# Side-chain swaps in an antibody Fv against a Roadblock/LAMTOR2 domain protein

The target was a Roadblock/LAMTOR2 domain-containing protein from Chloroflexota (residues unprefixed): MPLPLDKLMHDLATYLRTPLDVVHDVYTLTVPLPGARFQVVSATIRPDHEGHQLIDFVSGVGQVYRGLDPWYLLAMNDKTMFCRVAVVRQMIFVVASQLLDTAQPQEVLIMLREVATTADRLEEQLFARDEN

The starting Fv (heavy chain H:, light chain L:, each numbered sequentially) was: VH: DVQLQESGPSLVKPSQTLSLTCSVTGDSVSRNGFSWIRKFPGNRLEYMGFVNHNGDTFYNPSLKSRISITRDTSKNQYYLDLNSVTTEDTATYYCANSGLKYWGQGTLVTVSA VL: DIVLTQSPATLSVTPGNSVSLSCRASQSIDDYLHWYQQKSHESPRLLIKYADSLMSGIPSRFSGSGSGTDFTLSINSVETEDFGMYFCQQSYTDPFTFGGGTKLEIK

The predicted pose of the binder on its target:
Amino acid sequence: MPLPLDKLMHDLATYLRTPLDVVHDVYTLTVPLPGARFQVVSATIRPDHEGHQLIDFVSGVGQVYRGLDPWYLLAMNDKTMFCRVAVVRQMIFVVASQLLDTAQPQEVLIMLREVATTADRLEEQLFARDEN
Amino acid sequence: DVQLQESGPSLVKPSQTLSLTCSVTGDSVSRNGFSWIRKFPGNRLEYMGFVNHNGDTFYNPSLKSRISITRDTSKNQYYLDLNSVTTEDTATYYCANSGLKYWGQGTLVTVSA
Amino acid sequence: DIVLTQSPATLSVTPGNSVSLSCRASQSIDDYLHWYQQKSHESPRLLIKYADSLMSGIPSRFSGSGSGTDFTLSINSVETEDFGMYFCQQSYTDPFTFGGGTKLEIK
């Protein structure tokens, strides 16, 4: 049975024991990660070309900068199972999409955690400076 | 730049509570999580626990209910309390950030009668 | 808890030679394995994150490899400042755990 996005997001937030914020149809939760780390992930709905509802899970990494190696980002996509690294309007995102009508909560949780962990890792590797 | 510094007593009697402070500069205990780690004589490292950006905590089950980690966001400090200490709690205690990249210098705490 | 087993416990090497240090996890931790150096009276120093990512400011003679359960830290042409303790640490799940360490000492 398909789940409404609202119920799915509330169930995920409850399971993760984290607050859920909803502003203008964007669902945002803070995914807890091991060792007191965390990553913000947002979810929205968009239709595909045939009218099916897609959930997009998105987590921001940071702004593209001079000297960023795009081959590094592309290689990361070989490591992930469900999510992908994308650059949109000079911003680096980690994104995963799922058909809402067929979404299985257990698989969505795995995908959500991958989005969060990939984004957190990239943020640390690309933007966490040891100097300065 | 992120810097952490431990402070507290260097000597504690058995059965008392070990209390340490970590002072944080260049980062915020209200925006990020922070951890306590200790190193025993013989070079064994143990992750003790953390306090998260929202004040939630995690404690290593090996410490059972003896550990408490708290924070004071107005002072940008976080604290370790370890109850009912024994000589086996003698160790160098470190504070560290959530990624374990930035560490304090460490403070040796000896538990002795 | 995930147990990390480091071997050997002690490794004696003449400066200029190369060494490899092993860390084995009790279950798969993907590449969530990190390497630290600790010299006497110092705090641990992060060398490598995520099995193979060399931290800024760490000499290129250090490298890491592995995934899953078996991990290796390699030091090409050991220098005198490299002697000390080396620890692996996993961040795959809470609580974080450390290996027992490998002491790198002069032969």

All structures and binding outcomes below were computed predictions, and none was measured experimentally.

(1) H:Y102D, made in CDR-H3 of the starting Fv, was in short far worse for predicted binding. The tyrosine had only grazed target D130, yet with aspartate the Fv could not be placed reliably. A carboxylate near D130 may have been repelled, or the ring may have supported its own loop. The starting Fv remained the template.

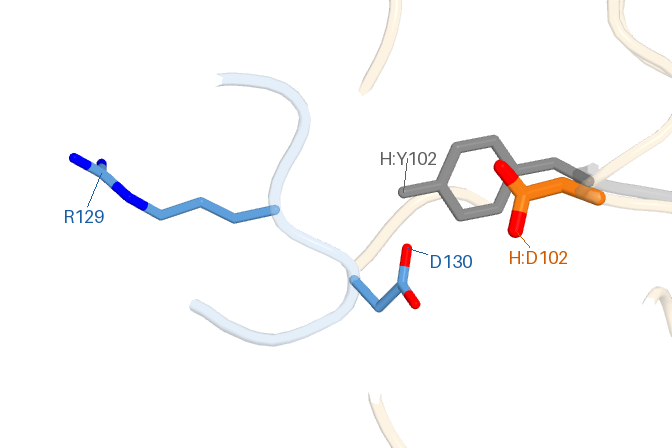
H:Y102D overlaid on the template's pose near target R129 and D130, with the old side chain gray, the new one orange and target residues blue. Only one of the repeated predictions is pictured each time, with dashes for its possible hydrogen bonds; the text goes by what most predictions agree on, which may be fewer bonds.

(2) H:F50W, in CDR-H2, appeared to help predicted binding. Both rings lay against target G35 and A36. These small residues leave the backbone accessible, and the broader indole probably covered it more fully. This mutant became the template.

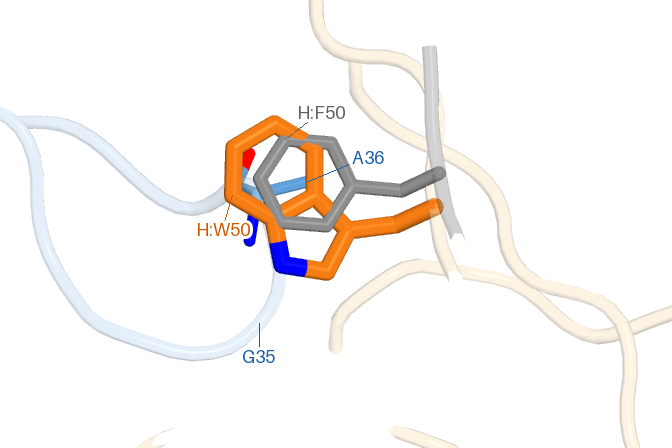
H:F50W beside target G35 and A36.

(3) What H:V51K/H:H53P/L:Y50F produced was far weaker predicted binding. In CDR-H2, position 51 stayed at the fringe of target A36, and proline replaced histidine against F38. In CDR-L2, phenylalanine still rested on target R121 and Q125 but, lacking a hydroxyl, lost the hydrogen bond to E124. The Fv also shifted. The lost bond, the added charge or a loop strained by proline could each have contributed. The template was kept.

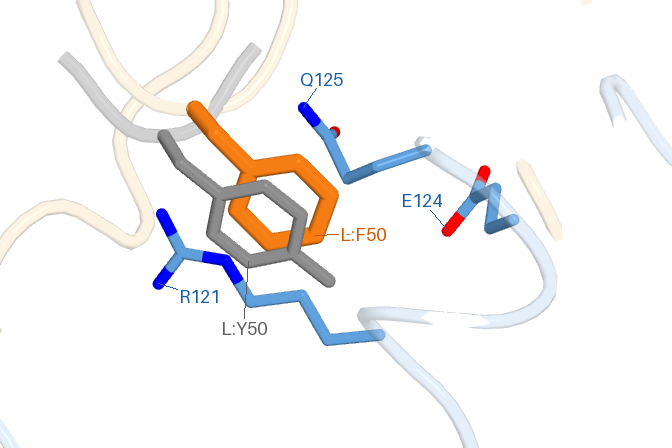
L:Y50F with target R121, E124 and Q125.

(4) The predicted verdict on H:G33P, in CDR-H1, was far worse. Proline pressed on target A36, which glycine had only brushed, but the Fv moved. H:N52 and H:S98 both came off A36, and H:S98 lost its hydrogen bond to target R37. The ring presumably took up room that A36 needed, and glycine was retained.

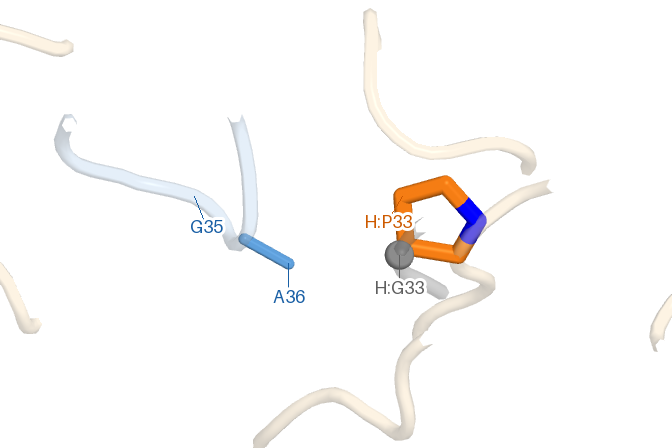
H:G33P next to target G35 and A36.

(5) H:N52D/L:Y92K/L:F96L seemed to strengthen modelled binding. In CDR-H2, aspartate lay against target A36 as asparagine had. In CDR-L3, lysine was as marginal to target P34 as tyrosine had been, while leucine kept the phenylalanine's contact with G35 and gave up P34. These contacts did not explain the gain, and no single swap could be credited. All three entered the template.

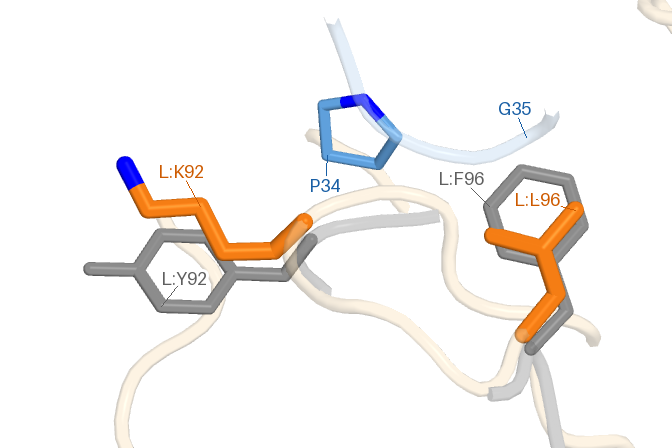
L:F96L and L:Y92K near target P34 and G35.

(6) What L:S91G yielded was weaker predicted binding. This CDR-L3 position skimmed target P34 before and after, but in the mutant the framework residue L:K49 lay close to target R37. Glycine may have loosened the local structure and let the two positive charges approach. The swap was dropped.

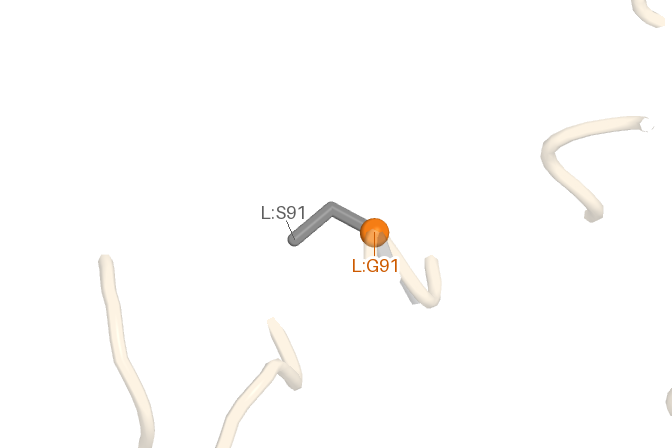
L:S91G, with no target residue near enough to be drawn.

(7) For L:S53E, in CDR-L2, the prediction was, in a word, better. Serine had formed a hydrogen bond with target Q125. Glutamate preserved it, lay against and hydrogen-bonded to Y72, and formed a salt bridge with R121. Its longer reach and negative charge apparently suited this helical surface, and it joined the template.

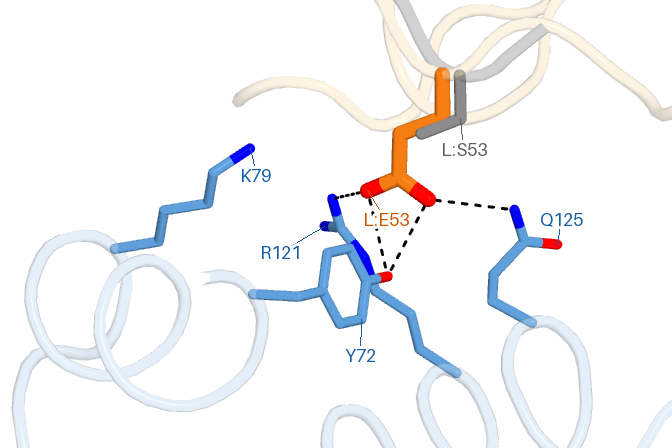
L:S53E among target Y72, K79, R121 and Q125.

(8) H:S98L/H:K101E/L:Y32D appeared to hurt predicted binding severely. In the template's CDR-H3, H:S98 had touched target A36 and hydrogen-bonded to R37, whereas H:K101 no longer held its original salt bridge to D130. In CDR-L1, L:Y32 had rested on target T117. The mutant had no dependable binding geometry. Leucine's lack of a hydroxyl, the missing ring and the added negative charge were all plausible causes. The template stood.

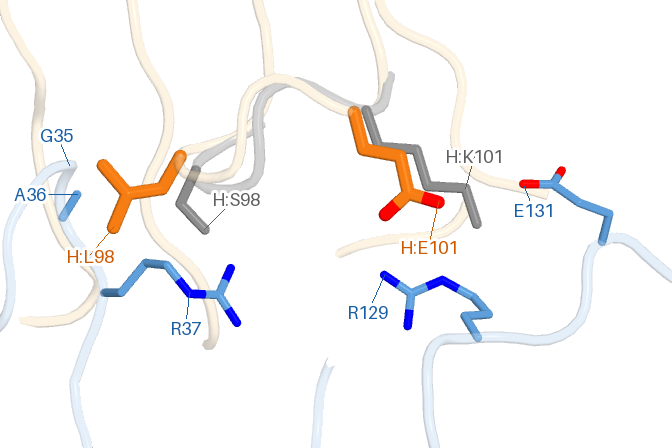
H:S98L and H:K101E overlaid on the template's pose, with target G35, A36, R37, R129 and E131.

(9) The result of H:W50L was far weaker computed binding. Leucine still met target G35 and A36 from CDR-H2, but H:D52 came away from A36 and the bond between H:S98 and target R37 disappeared. Together with tryptophan's advantage over phenylalanine, this suggested that a broad, flat ring seated this target segment best. Tryptophan stayed.

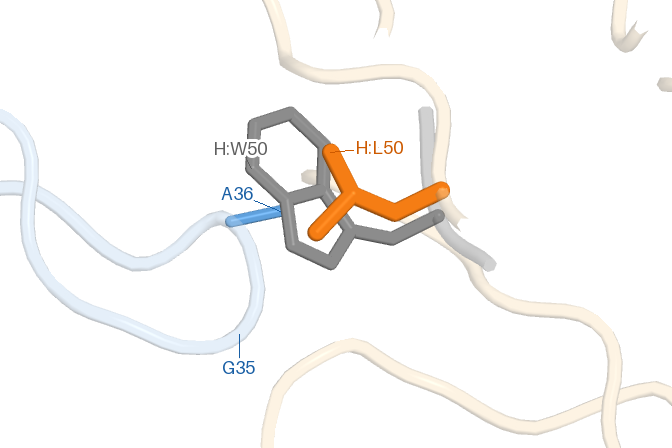
H:W50L beside target G35 and A36.

(10) H:V51P/H:S98A/L:D94V was, in brief, predicted to be far worse. H:V51 had been peripheral to target A36, H:S98 had bonded to R37, and L:D94 in CDR-L3 had lain on P34 while bonding to the G35 backbone. No reliable placement emerged for the mutant. Alanine and valine side chains cannot make those hydrogen bonds, and proline may have distorted CDR-H2, but the effects could not be separated. None was carried forward.

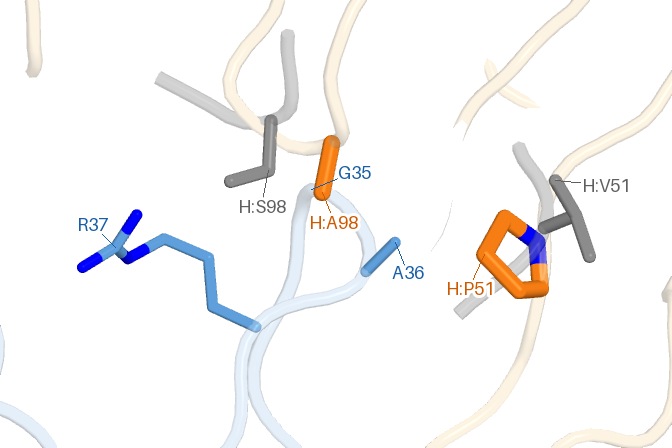
H:S98A and H:V51P with target G35, A36 and R37.

(11) H:H53Y, in CDR-H2, seemed to impair modelled binding. Tyrosine retained histidine's contact with target F38 and also reached T30, so the contacts alone did not account for the decline. The larger ring may have fitted these strand residues less comfortably. The template kept histidine.

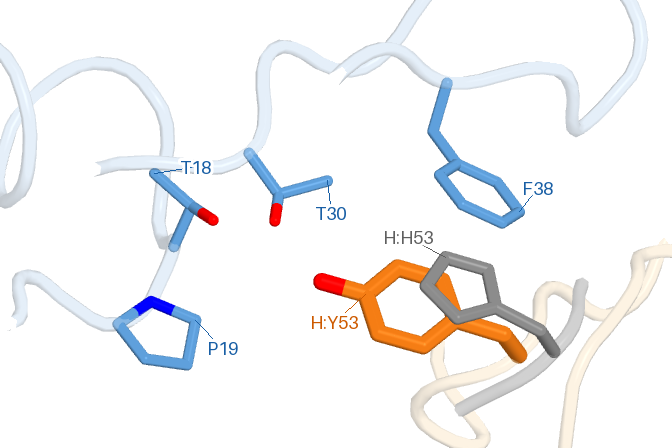
H:H53Y with target T18, P19, T30 and F38.

(12) What H:G26N gave was essentially unaltered predicted binding. Glycine at this CDR-H1 position had made no persistent contact, and asparagine only grazed target R129, probably too lightly to matter. The swap was not adopted.

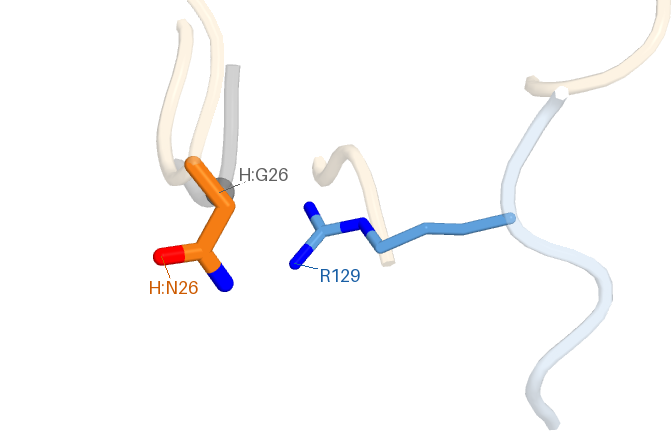
H:G26N near target R129.

(13) The computed outcome of H:D27R/H:G33I/H:Y102F was, put simply, far worse. In CDR-H1, arginine reached target D130 and bonded to its backbone, where aspartate had found no steady partner, and isoleucine pressed on A36. In CDR-H3, position 102 exchanged glancing contacts with target R129 and E131 for one with D130. The Fv shifted, separating H:D52 and H:S98 from A36 and H:H53 from F38. The resemblance to H:G33P suggested crowding at position 33, although that swap was not isolated here. The template was unchanged.

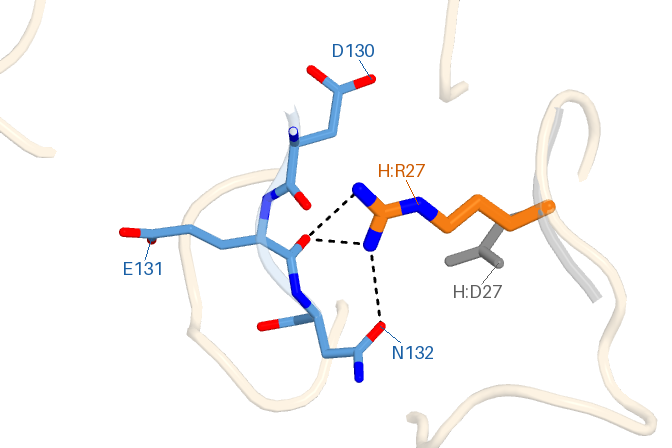
H:D27R with target D130, E131 and N132, the template overlaid on the mutant's pose.

(14) H:K101E/L:Y50E/L:S91T appeared to weaken predicted binding greatly. H:E101 brought a negative charge from CDR-H3 close to target E124, where the template's lysine had made no lasting contact. In CDR-L2, L:E50 stayed against R121 and hydrogen-bonded to Q125, but lost the tyrosine's bond to E124. In CDR-L3, threonine skimmed P34 as serine had. Leaving E124 with a lost donor and a new acidic neighbour was a likely cause. These swaps were discarded.

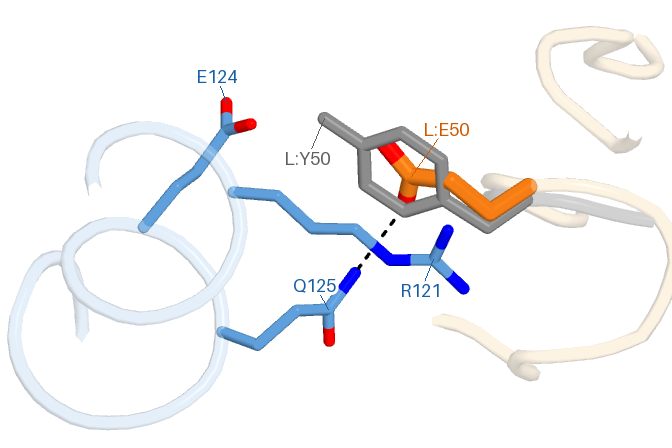
L:Y50E with target R121, E124 and Q125.

The best design was mutant 7, which carried H:F50W/H:N52D/L:S53E/L:Y92K/L:F96L. It had a confidently modelled interface and was predicted to bind far better than the starting Fv.

Its sequence was: VH: DVQLQESGPSLVKPSQTLSLTCSVTGDSVSRNGFSWIRKFPGNRLEYMGWVDHNGDTFYNPSLKSRISITRDTSKNQYYLDLNSVTTEDTATYYCANSGLKYWGQGTLVTVSA VL: DIVLTQSPATLSVTPGNSVSLSCRASQSIDDYLHWYQQKSHESPRLLIKYADELMSGIPSRFSGSGSGTDFTLSINSVETEDFGMYFCQQSKTDPLTFGGGTKLEIK

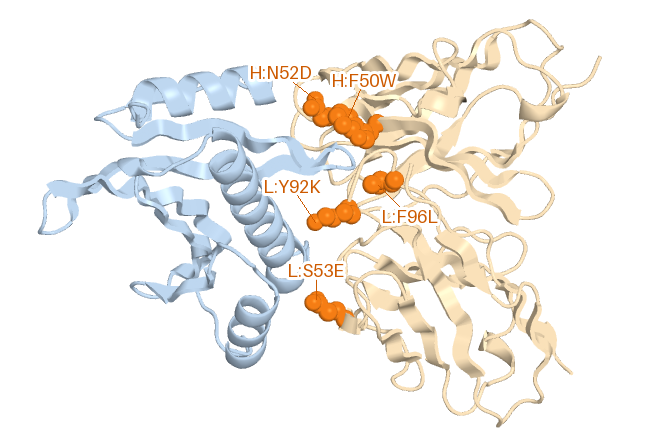
The whole final complex, with the target pale blue, the Fv pale orange and side chains that differ from the start as orange spheres.

The predictions favored a binder that held two target surfaces. On the loop and strand from P34 to F38, they favored a large aromatic at H:50 over G35 and A36, glycine at H:33, and histidine rather than tyrosine at H:53 against F38. Small polar side chains, H:S98 and L:D94, supplied hydrogen bonds to R37 and the G35 backbone, while H:D52 and L:L96 completed the packing, although none of these four was varied alone.

On the target's helices, the clearest preference was for glutamate at L:53, within reach of Y72, R121 and Q125. The favored design also paired L:D31 with K79 and R121, rested L:Y32 on T117, and met E124 with both the positive L:K49 and the hydroxyl of L:Y50.

The predictions disfavored added bulk at H:33, leucine at H:50, glycine at L:91 and aspartate at H:102. Combinations that put proline in CDR-H2, placed an acid at H:101 or removed the hydroxyl of H:S98 or L:Y50 also fared poorly. New contacts did not pay off in mutants that lost the existing hold around target A36.